Minibinder variants against a glycine betaine ABC transporter substrate-binding protein

The residue to notice on this target is a phenylalanine that follows a proline on a surface helix and offers a binder a flat, greasy patch ringed by acidic side chains. The target is a glycine betaine ABC transporter substrate-binding protein from Aeromonadaceae, and the binder is a 63-residue minibinder. All structures and outcomes here are computed; nobody has measured binding.

Target sequence: MTRMARLGAVLALLLSACGGEPQQEIRLLSGESRQELASSHMAAAVLERAGFEVTVASANLGQRWQRLWAGEADASLSIWMPEASAPFVERFFERLHDLGPNYLGPRLEEGEWPEGDRPHTLARRALEQGAPGALELLAGMRWQREELEWVLAEWQATGDPARAARAWLARKEGAD

Starting binder sequence: MLSAEEYRDFAEWFMERAERHLEKLEAGGGRSESRRRYIDRLREEYRRYYRDFLREAEEAERR

Modelled complex:
């Protein structure tokens, strides 16, 4: 009885999150490269699977920082650190979480960021109140090289990065 | 949404930090052609960000 009550509560919470009324839209802001967009759509697929409504838009690095600071986007997986973002860092942690690097593998594409930089996931602290489940999922996002490569290849073949990312996630869940 | 003053404060704070970062890069390390091109590109990107931030402040002022 206690087990069934706890399982029921967990399932009800998950079904409510997936049941077609996410409590919040999650606005992701990506960098403009294919690697950055692939990573962002992988995040969107994970969040959508959990019941959130997700948008992905792209902008340059300065705009990504400014819009996160202003509350006009909720998260980005394309915050290149430590060098590209160096001017932004000190003040911005008042409103933002640095959830760490989401990818530690080799570069898959040439980019405008320094060779030693890694893409960090940053999210608005306000998600702690508005969408704590989304924040937890974002904090756990760590991509393997093979996952990014698969999504990039699938996107190349189909022309649709969101569909490519959803296919990746379905494959990942089916393999386990 | 930020006020025009808040957008302007963001822009000025950023530009002060960007200038300090560029000064550190210019004072450091080697003088290779590729390093110089990187610093020049970064300077140009920071100037573009600054202009974009001021534009947001102007737009906020008109609201």
């Amino acid at each position: 009885m206690t087990r069934m009550a706890r399982l029921g509560a967990v399932l009800a919470l998950l079904l409510s999150a997936c049941g077609g009324e996410p409590q919040q839209e999650i606005r992701l802001l990506s960098g403009e490269s294919r690697q950055e967009l692939a990573s962002s759509h992988m995040a969107a697929a994970v969040l959508e699977r959990a019941g959130f409504e997700v948008t992905v838009a792209s902008a340059n690095l300065g705009q990504r920082w400014q819009r996160l600071w202003a509350g006009e986007a909720d998260a980005s997986l394309s915050i290149w650190m430590p060098e590209a973002s160096a001017p932004f860092v000190e003040r911005f942690f008042e409103r933002l979480h640095d959830l760490g690097p989401n990818y530690l593998g080799p570069r898959l594409e040439e980019g405008e960021w320094p060779e030693g930089d890694r893409p960090h996931t940053l999210a608005r602290r306000a998600l702690e109140q508005g969408a704590p489940g989304a924040l937890e999922l974002l904090a756990g996002m760590r991509w393997q090289r093979e996952e990014l490569e698969w999504v990039l290849a699938e996107w190349q073949a189909t022309g649709d990065p969101a569909r490519a990312a959803r296919a990746w996630l379905a494959r990942k869940e089916g393999a386990d | 949404m930020l006020s025009a003053e808040e957008y302007r404060d963001f822009a000025e704070w950023f530009m002060e930090r960007a200038e300090r970062h560029l000064e550190k890069l210019e004072a450091g390390g080697g003088r290779s052609e590729s390093r110089r091109r990187y610093i020049d590109r970064l300077r140009e990107e920071y100037r573009r960000y600054y202009r974009d931030f001021l534009r947001e402040a102007e737009e906020a002022e008109r609201r």

The phenylalanine is target Phe88, next to Pro87. Nearby lie target Gln66, Arg91 and Phe92 on helices, and a loop running from Glu110 to Pro114. The starting binder lays two helices on this site. Phe10, Trp13 and Phe14 on helix 1 and Phe53 on helix 2 all touch target Phe88, while Tyr38, Tyr46 and Tyr49 on helix 2 reach the surrounding surface. This design is the first parent.

The first variant makes two helix 1 swaps, F10Y/M15R. It is predicted to diminish binding sharply, so the parent stays. Binder Phe10 touches target Gln66, Trp69, Phe88 and Phe92; Tyr10 keeps only Trp69. Position 15 has no steady target contact either way. The likely problem is a polar hydroxyl brought to a greasy patch.

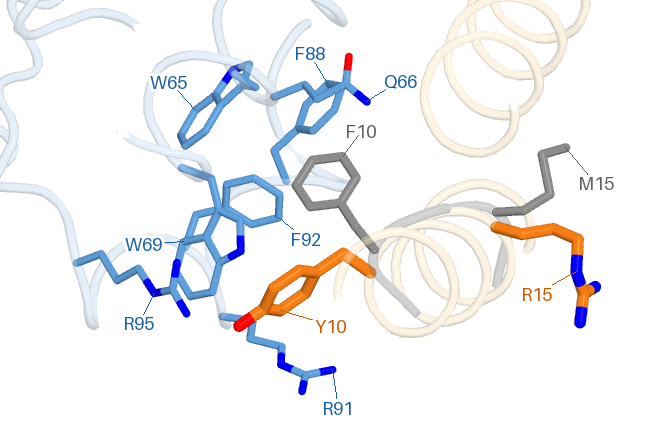
Close-up of F10Y/M15R, with the old side chain gray, the new one orange and target residues including Gln66, Trp69, Phe88 and Phe92 blue. Dashes in these pictures mark polar contacts in a single prediction; the description keeps to bonds found in a majority of the models.

Next come H21Y on helix 1 and E45I on helix 2. Together they are expected to hurt binding, and the parent is kept. Binder His21 rests on target Ala86 and Pro87; Tyr21 shifts to Glu83 and Ala86, with a hydrogen bond to Glu83. Glu45 sits near target Glu112, a like charge, and Ile45 instead touches Trp113 and Pro114. These look like gains, so the contacts do not explain the result.

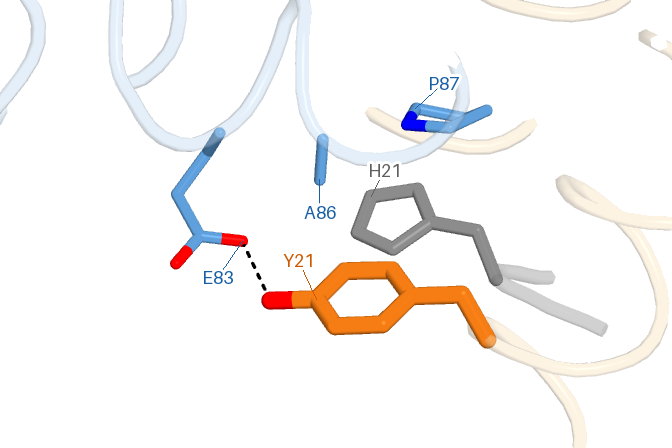
Close-up of H21Y beside target Glu83, Ala86 and Pro87.

R17Q/E56D puts one swap on each helix. Binding is predicted to diminish, and the parent holds. Binder Arg17 forms a salt bridge with target Glu90, whereas Gln17 manages a hydrogen bond; both touch Pro87. Asp56, shorter than Glu56, has only a marginal contact with target Gln66. Losing the charge pair at position 17 is a plausible cause, though the two swaps are not separated.

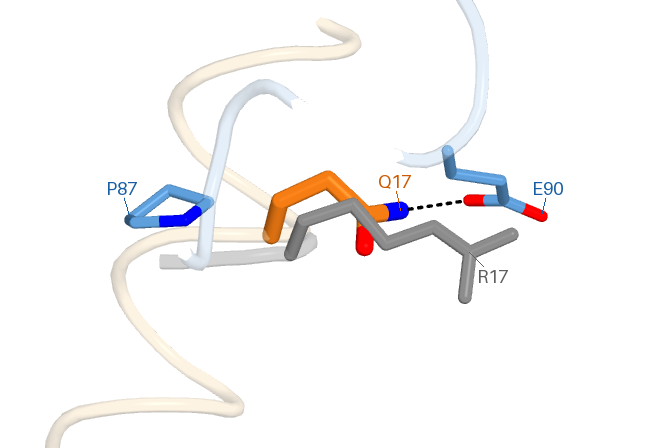
Close-up of R17Q beside target Pro87 and Glu90.

Another variant combines three helix 2 swaps, R36Q/E45I/E56D. It is expected to hurt binding, leaving the parent in place. Position 36 has no steady target contact before or after. Ile45 again trades the neighborhood of target Glu112 for Trp113 and Pro114, and Asp56 loses the firm contact with Gln66. Elsewhere, binder Tyr7 gives up its hydrogen bond to target Glu72. The contacts are mixed and single out no cause.

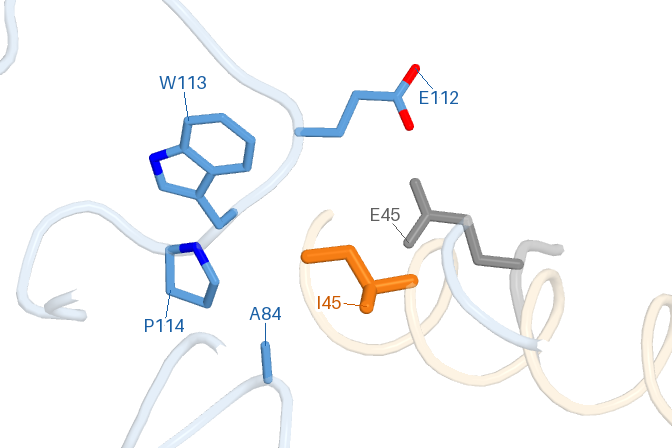
Close-up of E45I beside target Ala84, Glu112, Trp113 and Pro114.

F10Y/D52S pairs a helix 1 swap with one on helix 2. The variant is predicted to diminish binding by a wide margin, and the parent remains. Tyr10 keeps target Gln66 and Phe92 but loses Trp69 and Phe88. Ser52 gains hydrogen bonds to target Asn60 and Gln63, where Asp52 had only marginal contacts. Those bonds do not rescue the variant, perhaps because the polar hydroxyl again costs greasy contact at position 10.

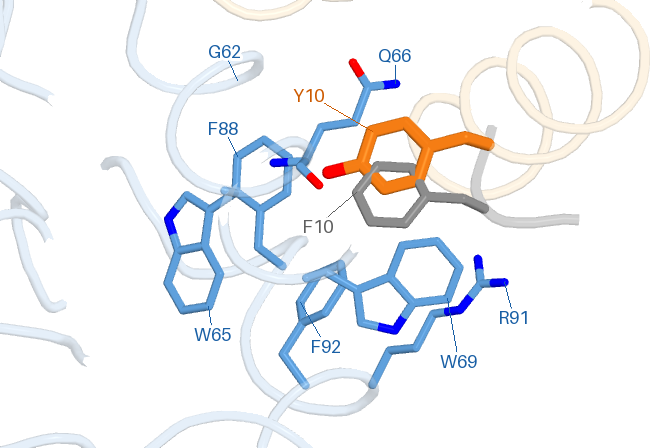
Close-up of F10Y among target Gln66, Trp69, Phe88 and Phe92.

Y38L/Y49Q replaces two helix 2 tyrosines. It is expected to hurt binding badly, and the parent is unchanged. Binder Tyr38 touches target Glu83 and Pro114, and Leu38 keeps only Pro114. Tyr49 lies on target Asn60, Leu61 and Gly62, and Gln49 drops Asn60. Both swaps remove an aromatic ring, which probably leaves less surface in contact.

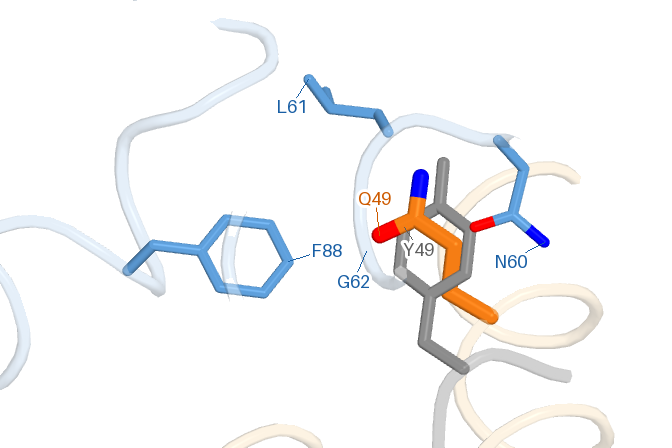
Close-up of Y49Q beside target Asn60, Leu61, Gly62 and Phe88.

Y38H/Y49K changes the same two positions. Here too binding is predicted to diminish greatly, and the parent stays. The model does not place this variant reliably, so its new contacts cannot be read. What is at stake is Tyr38 against target Glu83 and Pro114, and Tyr49 against Asn60, Leu61 and Gly62. A charged lysine is likely a poor stand-in for an aromatic ring there.

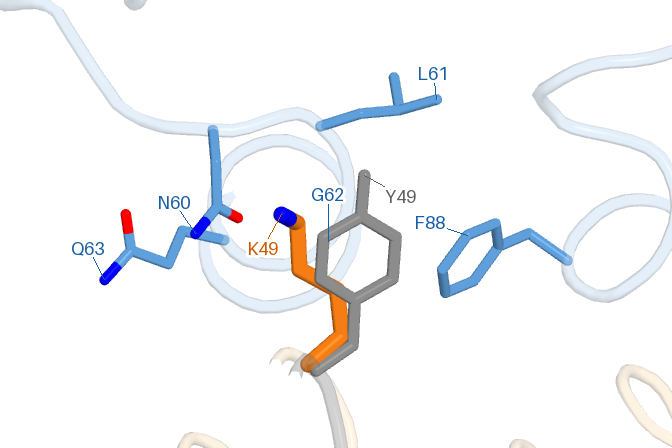
Close-up of Y49K, laid onto the parent's pose, near target Asn60, Leu61, Gly62, Gln63 and Phe88.

F14I/R17H/E45H spans both helices. The variant is expected to hurt binding severely, and the parent is retained. Ile14 still touches target Pro87 and Phe88, as Phe14 does. His17 keeps a hydrogen bond to target Glu90 but loses Arg17's salt bridge and its contact with Pro87. His45 is only marginally near Glu112. The weaker charge pairing at position 17 may contribute, but three swaps share the result.

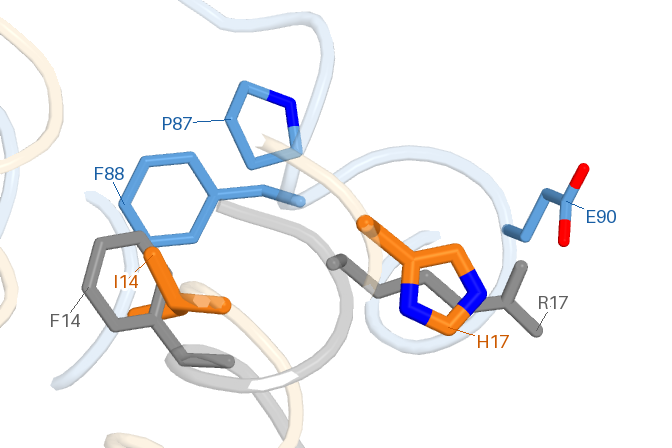
Close-up of F14I/R17H beside target Pro87, Phe88 and Glu90.

D9E/D52S/F53L makes one swap on helix 1 and two on helix 2. It is predicted to boost binding, and all three swaps carry forward in a new parent. Leu53 gives up most of Phe53's contact with target Gly62, Gln66 and Phe88, while positions 9 and 52 are marginal throughout. The whole pose shifts: binder Phe10 now meets target Arg91, His21 bonds to the backbone of Glu83, and Leu25 touches Glu83. A smaller side chain at 53 may permit the shift, but no variant isolates it.

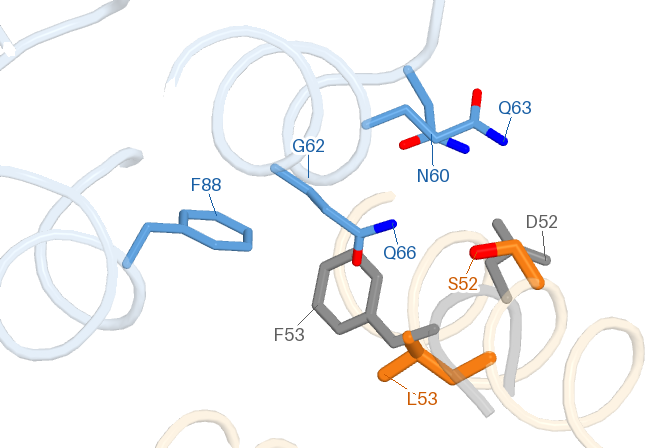
Close-up of F53L/D52S near target Asn60, Gly62, Gln63, Gln66 and Phe88.

On this parent, L42M/Y49R changes two helix 2 residues. Binding is predicted to diminish sharply, so the parent stands. In the new pose, binder Leu42 touches target Ala84, Trp113 and Pro114, and Tyr49 covers Gly62, Gln66 and Phe88 with a hydrogen bond to Gln66. The variant has no dependable pose to compare. Arginine's charge is probably unwelcome where a tyrosine ring meets Phe88.

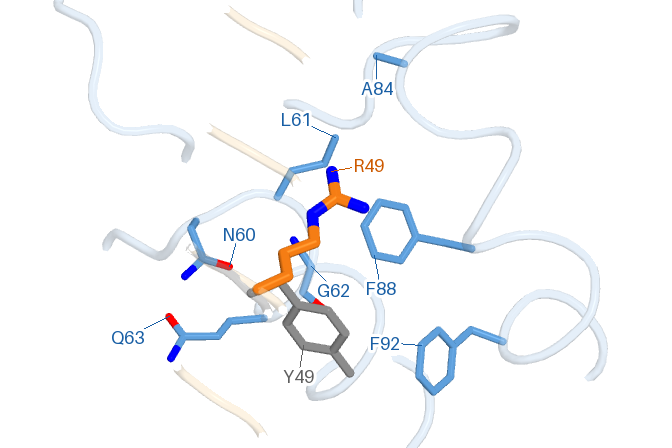
Close-up of Y49R, laid onto the parent's pose, near target Gly62, Gln63, Ala84 and Phe88.

F10Y/L25H/L53D adds polarity at three positions. It is expected to hurt binding heavily, and the parent is kept. Binder Phe10 touches target Arg91 and Phe92, Leu25 touches Glu83, and Leu53 lies at the margin of Gln66. The variant's own contacts are too uncertain to use. Replacing three greasy side chains with polar ones is a likely cause, without showing which matters most.

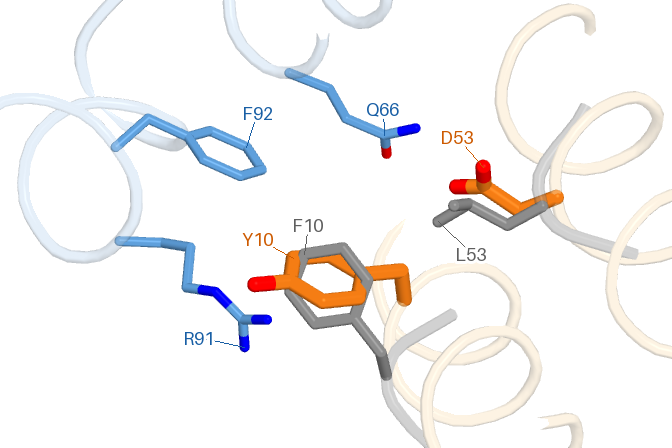
Close-up of F10Y/L53D, laid onto the parent's pose, near target Gln66, Arg91 and Phe92.

K24N/E45M alters the end of helix 1 and the middle of helix 2. The pair is predicted to diminish binding, and the parent remains. Lys24 has a marginal contact with target Glu83 that Asn24 lacks. Glu45 bonds to the backbone of target Leu61 and touches Trp113, though it sits near Glu32, a like charge; Met45 touches Leu61 and Glu112. Met cannot replace the hydrogen bond, which may matter, but the swaps are not separated.

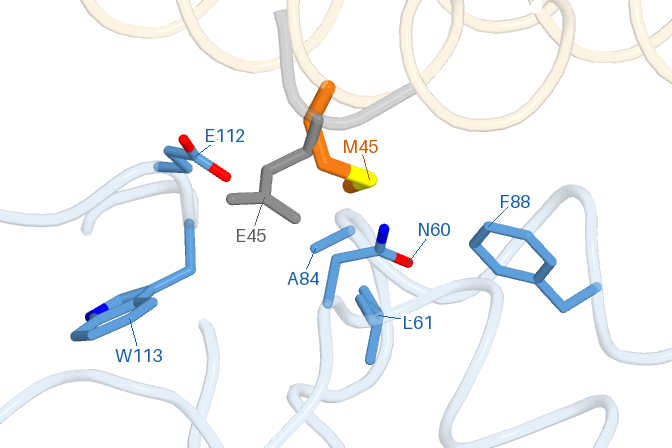
Close-up of E45M near target Leu61, Ala84, Glu112 and Trp113.

Y38W/E45A/L53A makes three helix 2 swaps. Binding is predicted to stay about the same, and the parent is not replaced. Trp38 keeps target Pro114 but loses Trp113 and a backbone-to-backbone hydrogen bond with Gly111. Ala45 gives up the bond to Leu61 and touches Glu112, and Ala53 loses a contact that was already marginal. Binder Glu9 gains a salt bridge with target Arg91, which may offset some of the losses.

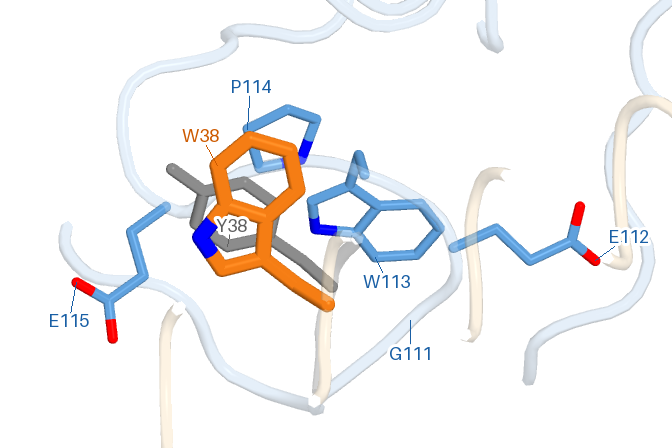
Close-up of Y38W near target Gly111, Glu112, Trp113 and Pro114.

F10E/S52Q swaps one residue on each helix. The variant is expected neither to help nor to hurt noticeably, and the parent stays. Glu10 loses target Phe92 but forms a salt bridge with Arg91. Gln52 gains a hydrogen bond to target Gln63, while Tyr49 loses its bond to Gln66. Opposite charges meeting at Arg91 plausibly make up for the lost aromatic contact.

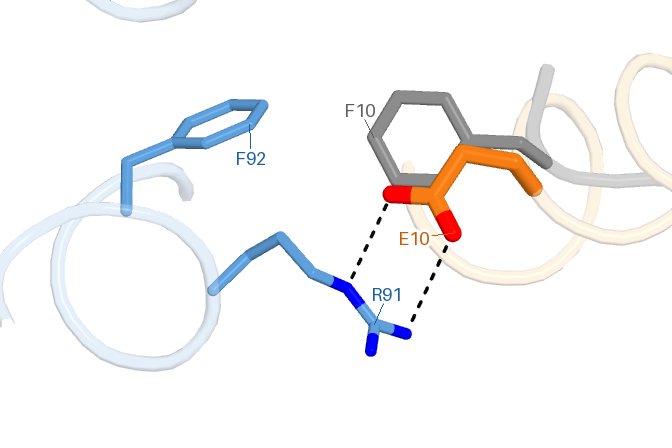
Close-up of F10E beside target Arg91 and Phe92.

Y46F/Y49H changes two neighboring contact residues on helix 2. It is predicted to diminish binding strongly, and the parent holds. Binder Tyr46 bonds to the backbone of target Ala84 and touches Pro87 and Phe88; Tyr49 covers Gly62, Gln66 and Phe88. No trustworthy pose shows what replaces them. Phe46 lacks the hydroxyl needed for the bond to Ala84, a likely loss, but the swap at 49 may weigh as much.

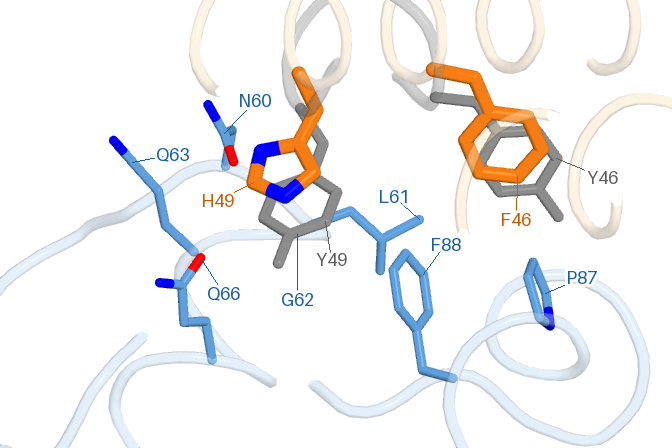
Close-up of Y49H/Y46F near target Gly62, Gln66, Pro87 and Phe88.

H21Y/E45A joins a helix 1 swap to one on helix 2. It is predicted to boost binding, and both swaps enter the parent. Tyr21 keeps His21's contacts with target Glu83, Ala86 and Pro87 and the bond to Glu83's backbone. Ala45 touches target Leu61 and Glu112. Elsewhere, binder Arg35 and Arg37 gain salt bridges with target Glu83 and Glu110, and this added charge pairing may help. Neither swap is tested alone.

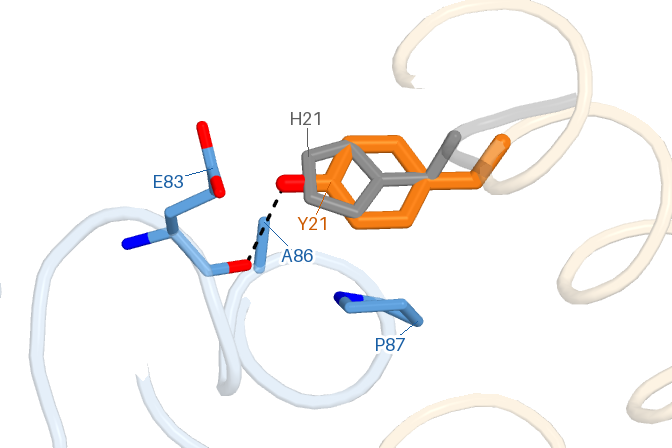
Close-up of H21Y beside target Glu83, Ala86 and Pro87.

That parent is the best design overall, and it is predicted to bind far better than the start. It carries D9E, H21Y, E45A, D52S and F53L.

Final binder sequence: MLSAEEYREFAEWFMERAERYLEKLEAGGGRSESRRRYIDRLREAYRRYYRSLLREAEEAERR

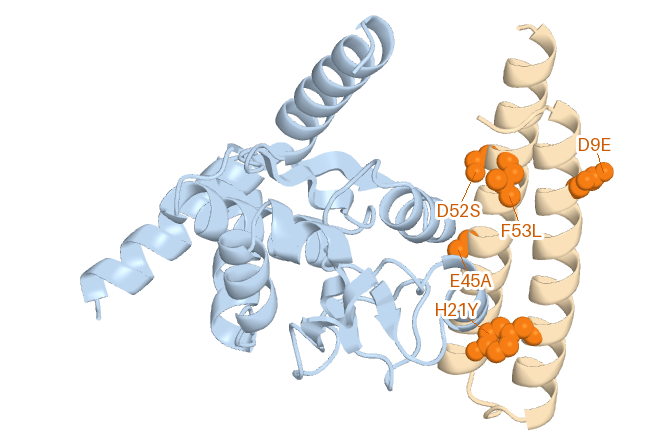
The whole final complex, with the target pale blue, the binder pale orange and the side chains that differ from the start shown as orange spheres.

What this target wants, as far as the predictions go, is an aromatic surface for Phe88 and its neighbors, framed by positive charge. Position 49 gives the most consistent signal: they favor keeping Tyr, since Gln, Lys, Arg and His all come with large predicted losses, though always beside another swap. Tyr46 belongs to the same patch and bonds to the backbone of Ala84, but its one swap came with a change at 49.

At position 10, near Arg91 and Phe92, the predictions favor Phe and disfavor Tyr, which falls sharply in three combinations. Glu is tolerated in one, where it pairs with Arg91. At 45, small Ala does better than Ile, Met or His, again only in combinations. Tyr21 suits the surface around Glu83 and Pro87 in the final pose, yet it lost alongside Ile45 in the earlier one. Position 53 accepts Leu, and Ala in a neutral variant; Asp appears only in a poor one.

The acidic rim calls for arginine: in the final model Arg35 pairs with Glu83, Arg37 and Arg41 with Glu110, and Arg48 with Glu32, though no variant tests these four. The predictions advise against putting charge in place of Tyr49, a hydroxyl on Phe10, or bulk at position 45.